# Nanobody side chains at a helical site on a zinc ribbon protein

The site poses a problem of mixed chemistry: a binder must cover exposed aliphatic and aromatic side chains while accommodating the acidic and basic groups beside them. This largely helical surface belongs to a zinc ribbon domain-containing protein from Pseudomonadota, and the binder is a nanobody.

Target sequence: MMERCPVCRARFKQDPVCSRCGADLSSLLAIETEAAALERQAVVLLGVGQWIEARQAADRALALQHSPLALAVREFARRELLDRETGLIERLLQ

Starting nanobody: QVQLQESGGGLVQAGGSLRLSCAASGSIGSNYFIGWYRQAPGKQREFVAISIMELTHYAGSVKGRFTISRDNAKNTVYLQMNSLEPEDTAVYYCNVGRRGRQYWGQGTQVTVSA

Computed backbone of the complex, before any changes:
């Protein structure tokens, strides 16, 4: 989450225009807002068992900005998909 | 199959604290994600806290006030809630999951009076 204006380093107050230097931050704020929504979506999808979709939401969040939460969801879903693939291979080799 | 039962809810004054517990009927190891959600009357269920892999994460409205934890020896998930506000009033649900399956408790009511 952006904590300081990238132009003047004043504390960021969630305004699309920096109150100190007047920089237009609307595009950066929109990216942070979309990434946060995708993170929340990934957590919700994880909770309802839609783990492929949770991974996809996490991937989209990571394309916008760094997110430890999105990384954790993606890695969890990846491991679950590998466990499923391994089980399918074992059944085929019988 | 995991069955979950929440407890520890109740009525508390603003500024107070509660600790919610979620007892699991089966073993919930470190490979489960664990989480807490809440639903206020007339609203959709919303995310509160999750522990997944080695990460904990909180909704912005509760960060710094709430703490999720687990005791694997007791198969119990906890939510410590401090500095409670009337806006925290809701039914709280615990959720755990692994291997494409997830389980929900039936919920415990938390009411915070002004």
């Amino acid at each position: 989450m952006m904590e300081r204006c990238p132009v003047c380093r004043a504390r960021f107050k969630q305004d699309p225009v920096c109150s100190r230097c007047g920089a237009d931050l609307s595009s950066l704020l929109a990216i942070e807002t979309e990434a946060a929504a995708l993170e929340r979506q990934a957590v919700v999808l994880l909770g309802v068992g839609q783990w492929i979709e949770a991974r996809q939401a996490a991937d989209r969040a990571l394309a916008l900005q760094h997110s430890p939460l999105a990384l954790a969801v993606r890695e969890f879903a990846r491991r679950e998909l590998l466990d499923r693939e391994t089980g399918l291979i074992e059944r085929l080799l019988q | 199959q995991v069955q979950l039962q929440e407890s520890g809810g109740g009525l508390v004054q603003a500024g107070g604290s509660l600790r919610l517990s979620c007892a699991a009927s089966g073993s919930i190891g470190s490979n489960y994600f664990i989480g807490w959600y809440r639903q206020a009357p007339g609203k959709q269920r919303e995310f509160v806290a999750i522990s997944i892999m080695e990460l904990t994460h909180y909704a912005g409205s509760v960060k710094g006030r709430f703490t999720i934890s687990r005791d694997n020896a007791k198969n119990t998930v906890y939510l410590q809630m401090n500095s409670l506000e009337p806006e925290d009033t809701a039914v709280y649900y615990c959720n755990v999951g692994r291997r494409g399956r997830q389980y929900w408790g039936q919920g415990t009511q938390v009411t915070v009076s002004a």

All structures and outcomes here come from computational prediction of the interface, not from measurement. Residues are numbered sequentially along each chain rather than by an antibody scheme. Every swap is in the binder, and each step is made on, and compared with, the best design so far.

## CDR2 and its neighbouring loops

Step 1 is p.Leu55Glu, at a CDR2 residue that rests against target Pro68, Leu69 and Ala72. When it is introduced, the predicted complex is tighter, and the swap is carried forward. Glu55 only grazes Pro68 and Ala72, but binder Tyr37, Phe47 and His57 gain packing on target Val43, Leu69 and Pro68, respectively. The benefit may come from this resettling.

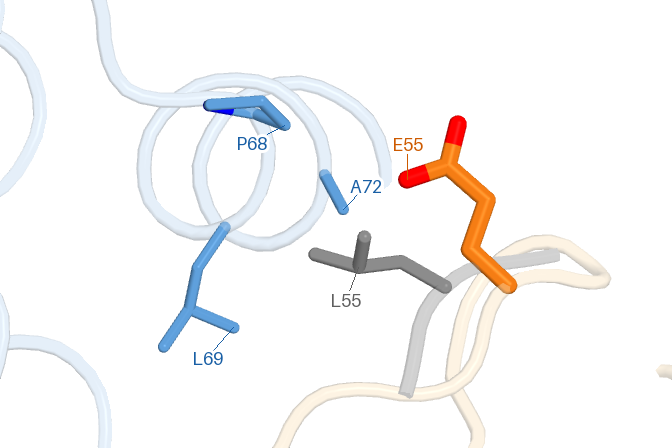
The p.Leu55Glu swap beside target Pro68, Leu69 and Ala72, with the old side chain gray, the new one orange and target residues blue. In every panel, a dashed line is a polar contact in that particular model; the text counts only contacts that most of the models share.

Step 2 combines p.Tyr32Asp, p.Ile52Arg, p.Arg98Asn and p.Gly100Ser. Ile52 packs against target Ala72, Val73 and Phe76, while the others lightly touch the region of target Trp51 and Phe76. The variant gives a large loss of predicted affinity, and no reliable pose emerges. Placing arginine on a nonpolar patch is a plausible cause, but the swaps cannot be separated.

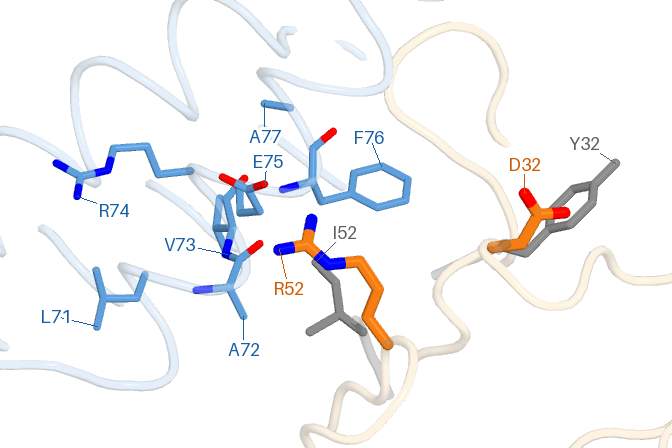
The p.Ile52Arg and p.Tyr32Asp swaps, laid onto the earlier pose, with target residues including Ala72, Val73 and Phe76.

Step 3 makes p.Phe33Leu in CDR1, where the ring contacts target Leu46, Gly47, Trp51 and Phe76. The predicted outcome is a steep drop in affinity. The model cannot place the binder with confidence, which suggests that leucine lacks the broad, flat face this patch needs.

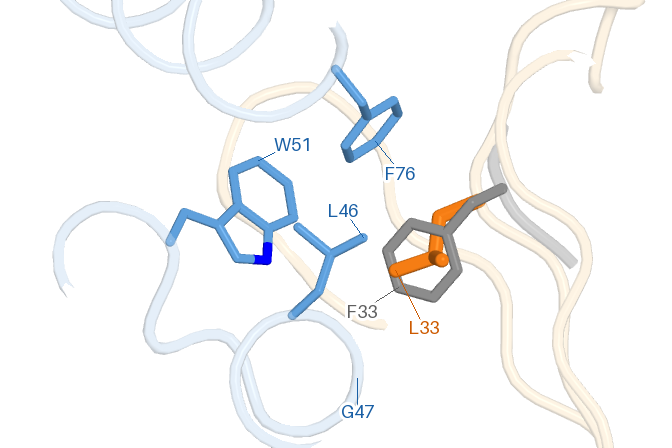
The p.Phe33Leu swap among target Leu46, Gly47, Trp51 and Phe76.

Step 4, p.Ile50Met, changes a CDR2 residue in marginal contact with target Val43, Leu46 and Leu69. In silico, affinity declines sharply, and the binding pose is uncertain. Such light contacts do not explain the result, although the rigid, branched isoleucine may help shape the binding face.

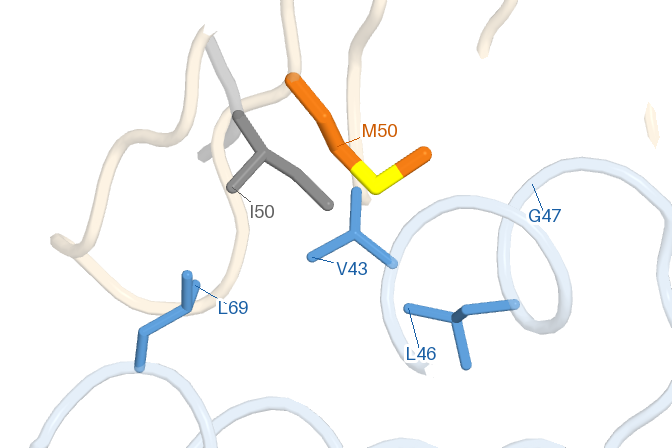
The p.Ile50Met swap near target Val43, Leu46, Gly47 and Leu69.

Step 5, p.Ile52Gly, removes the side chain covering target Ala72, Val73 and Phe76. The modelled complex is much weaker and has no dependable pose. Glycine probably leaves the nonpolar patch uncovered and makes the loop more flexible.

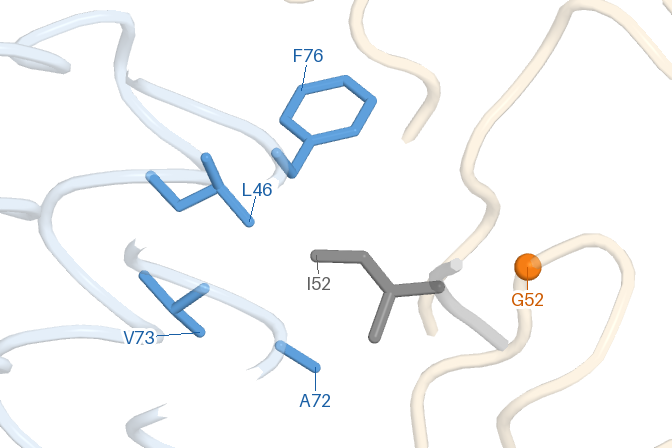
The p.Ile52Gly swap, laid onto the earlier pose, with target Leu46, Ala72, Val73 and Phe76.

Step 6 introduces p.His57Asp in CDR2, where histidine lies against target Pro68 and Leu69. The variant gains predicted affinity and becomes the best design so far. Asp57 keeps the Leu69 contact, despite approaching the like charge of target Glu39. Binder Ile52 now reaches target Leu46 and Leu69, while binder Phe33 loses Leu46 and Trp51, and binder Tyr37 loses its hydrogen bond to the target Val43 backbone. This exchange does not clearly account for the gain.

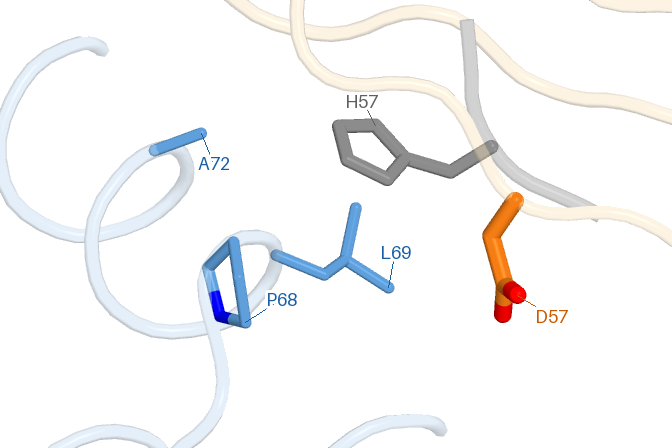
The p.His57Asp swap beside target Pro68, Leu69 and Ala72.

## CDR3, CDR1 and the contact at target Leu69

Step 7 is p.Gly97Phe, at a CDR3 position that only brushes target Phe76. The predicted outcome is a large loss of affinity. The new ring packs against target Gly49, Trp51, Phe76 and Glu80, but the pose shifts and binder Arg99 loses its salt bridge to target Asp83. In this background, the added bulk appears to displace the binder.

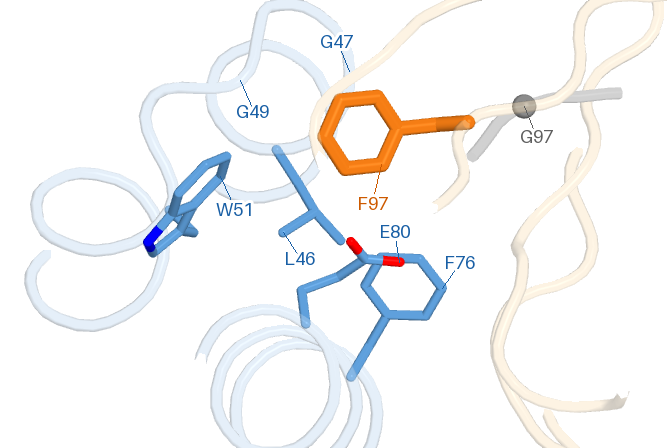
The p.Gly97Phe swap among target residues including Gly49, Trp51, Phe76 and Glu80.

Step 8, p.Asp57Asn, neutralizes the residue that touches target Leu69 and lies near target Glu39. Computed affinity falls far below that of the best design so far. Asn57 still contacts Leu69, and the neighbouring contacts of binder Phe33, Tyr37 and Ile52 revert to those seen with histidine. Because the two side chains are similar in size, the carboxylate itself seems to matter, although no charged partner explains why.

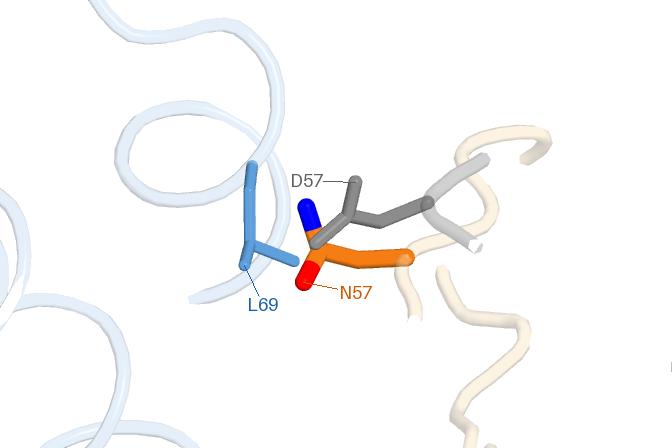
The p.Asp57Asn swap beside target Leu69.

Step 9 makes p.Ile34Ala in CDR1, at a residue with no persistent target contact. With this swap, the predicted complex is weaker. Ala34 also stays clear of the target, yet binder Ile52 loses target Leu46 and Leu69, and binder Met53 loses target Arg79. The effect is presumably indirect, through the packing that supports the loops.

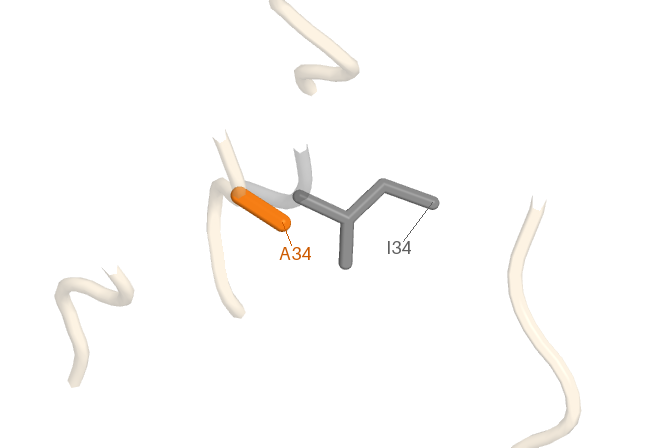
The p.Ile34Ala swap, with no target residue close enough to be drawn.

Step 10, p.Asp57Tyr, puts an aromatic ring in place of the acid touching target Leu69. The variant shows a large loss of predicted affinity. Tyr57 spreads across target Pro68, Leu69 and Ala72, but the pose moves and binder Met53 leaves Ala72. As with asparagine, the missing charge may contribute, and broader contact does not compensate.

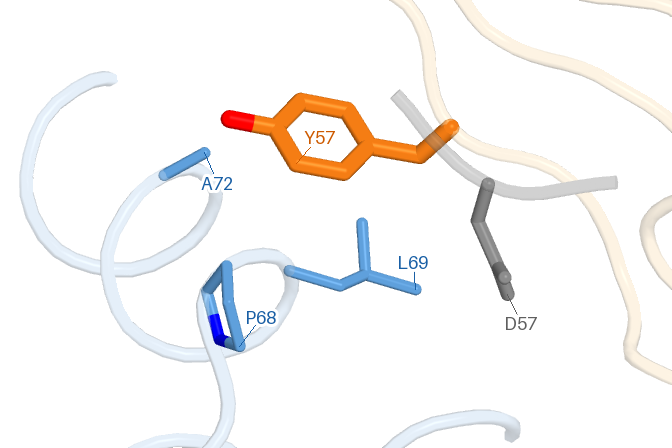
The p.Asp57Tyr swap against target Pro68, Leu69 and Ala72.

## The loops around target Phe76

Step 11 combines p.Ile34Ala, p.Met53Leu, p.Gly97Phe and p.Gln102Leu. Met53 packs on target Ala72, Glu75, Phe76 and Arg79, Gln102 meets target Gly47, Gly97 grazes Phe76, and Ile34 has no steady contact. The predicted outcome is a gain of affinity, and all four swaps are carried forward.

Leu53 keeps the methionine's partners, Leu102 packs on target Val48, and Ala34 remains out of contact. Phe97 again covers target Gly49, Trp51, Phe76 and Glu80, this time with the salt bridge from binder Arg99 intact. Since p.Ile34Ala and p.Gly97Phe are each unfavorable alone, the swaps appear to depend on one another. The smaller Ala34 might make room for the ring, but no single swap can be credited.

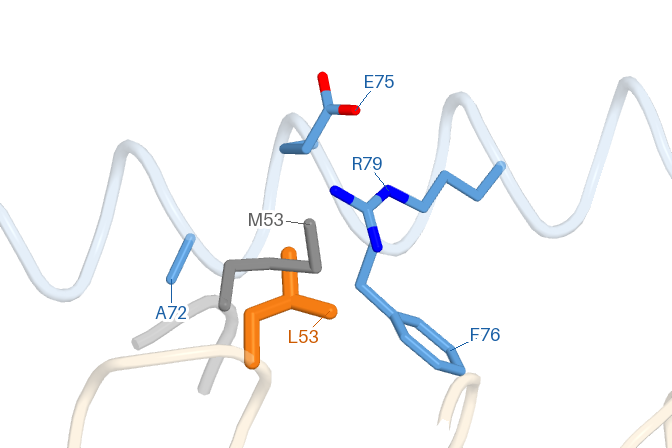
The p.Met53Leu swap against target Ala72, Glu75, Phe76 and Arg79.

Step 12 applies p.Ile52Val, p.Asp57Glu, p.Phe97Ile and p.Arg99Glu. Ile52 and Phe97 both pack on target Phe76, Asp57 touches target Leu69, and Arg99 pairs with target Asp83. In silico, affinity declines steeply. Val52 keeps its packing and Glu57 gains a salt bridge to target Arg40, but Ile97 loses target Gly49. Glu99 trades the Asp83 pairing for a backbone hydrogen bond to target Glu80. An acid beside these acids may be costly, though its effect is not isolated.

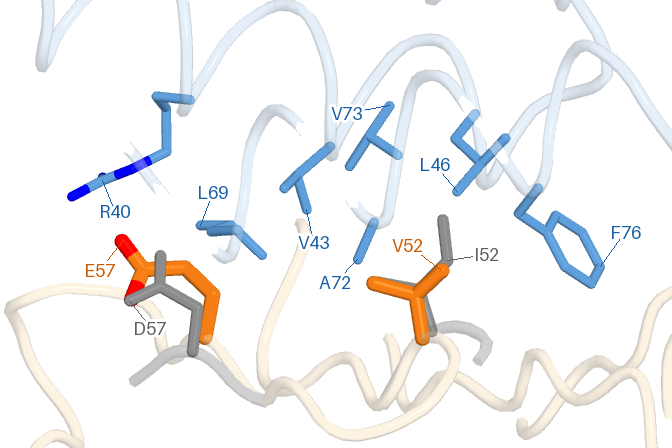
The p.Ile52Val and p.Asp57Glu swaps with target residues including Arg40, Leu69, Ala72 and Phe76.

Step 13 comprises p.Ile50Leu, p.Ile52Tyr, p.Asp57Gly and p.Arg99Ser. The isoleucines cover target Val43, Leu46, Ala72, Val73 and Phe76, while Asp57 and Arg99 contact target Leu69 and Asp83, respectively. Together, the swaps make the predicted complex far weaker, with no trustworthy pose. Altered CDR2 packing or the loss of either charge could be responsible.

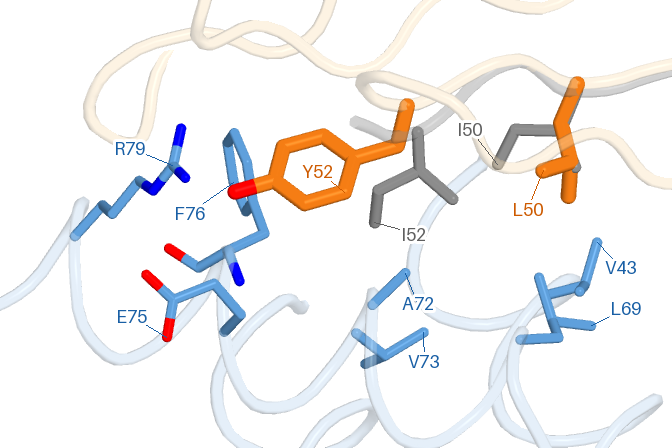
The p.Ile52Tyr and p.Ile50Leu swaps, laid onto the earlier pose, with target residues including Val43, Ala72, Val73 and Phe76.

Step 14 groups p.Tyr32His, p.Phe33Asn, p.Leu53Phe and p.Asp57Ser. Tyr32 skims target Phe76, Phe33 and Leu53 pack against it, and Asp57 touches target Leu69. The variant suffers a large loss of predicted affinity and cannot be placed confidently. Removing the Phe33 ring and the Asp57 carboxylate repeats changes that are costly alone, so either may contribute.

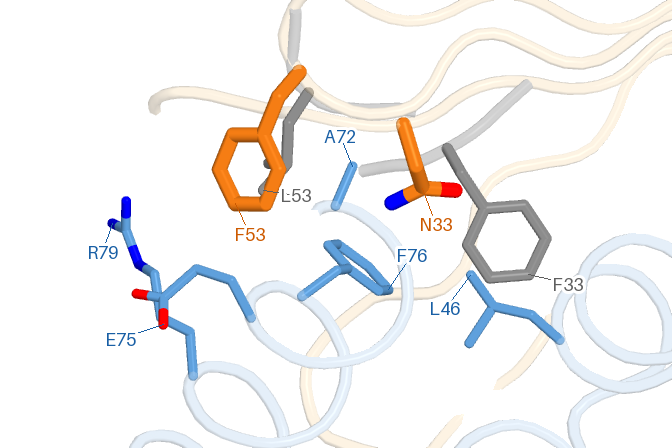
The p.Leu53Phe and p.Phe33Asn swaps near target Leu46, Ala72, Glu75, Phe76 and Arg79.

Step 15 introduces p.Tyr32Arg, p.Phe33Tyr, p.Leu53Val and p.Asn95Ile. The first three positions border target Phe76, and Asn95 in CDR3 lightly touches target Gly47. The predicted outcome is a severe loss of affinity, again without a reliable pose. A hydroxyl at position 33 or shorter reach at position 53 could disturb the packing, but the cause remains unresolved.

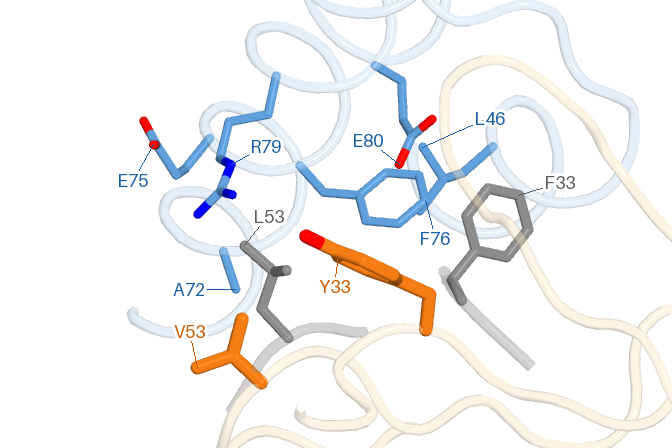
The p.Phe33Tyr and p.Leu53Val swaps with target residues including Leu46, Ala72, Phe76 and Arg79.

Step 16, p.Arg99His, replaces the CDR3 residue that forms a salt bridge with target Asp83. Computed affinity is about on par with the best design so far, and the swap is not kept. His99 makes only glancing contact with target Glu80 and Asp83, suggesting that the salt bridge adds little here.

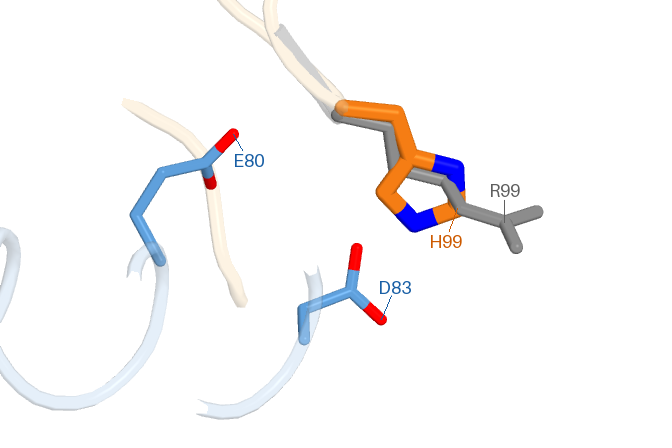
The p.Arg99His swap beside target Glu80 and Asp83.

## The whole interface

The best design overall is that of step 11, carrying p.Ile34Ala, p.Met53Leu, p.Leu55Glu, p.His57Asp, p.Gly97Phe and p.Gln102Leu. Its interface is modelled with confidence, and its predicted binding is far better than that of the starting nanobody.

Final nanobody: QVQLQESGGGLVQAGGSLRLSCAASGSIGSNYFAGWYRQAPGKQREFVAISILEETDYAGSVKGRFTISRDNAKNTVYLQMNSLEPEDTAVYYCNVFRRGRLYWGQGTQVTVSA

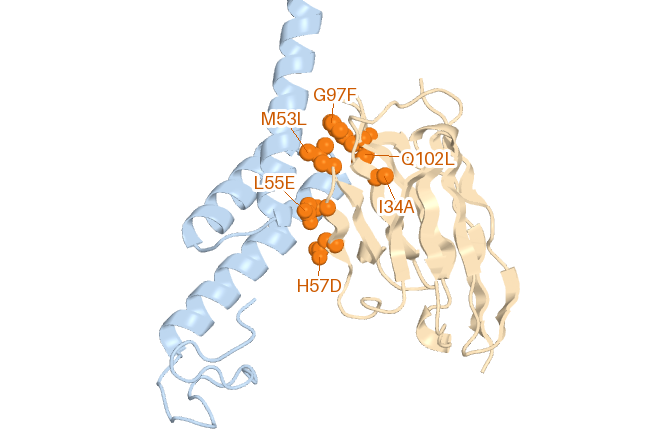
The final complex, with the target pale blue, the binder pale orange and side chains that differ from the start as orange spheres.

The predictions favor close nonpolar packing around target Phe76 and the neighbouring Val43, Leu46, Ala72 and Val73. On the binder, this means an aromatic ring at position 33 (phenylalanine) and branched aliphatic side chains at 50 and 52 (isoleucine). Phe97 extends the coverage to target Trp51, but is favored only in the company of Ala34, Leu53 and Leu102.

Near target Pro68 and Leu69, the predictions prefer acidic binder residues, Glu55 and Asp57, even though neither forms a salt bridge in the final model. Binder position 99, facing target Asp83, accepts arginine or histidine. The changes to avoid are shrinking Phe33, stripping the side chain from Ile52, substituting methionine at 50, neutralizing Asp57, and introducing Phe97 or Ala34 alone.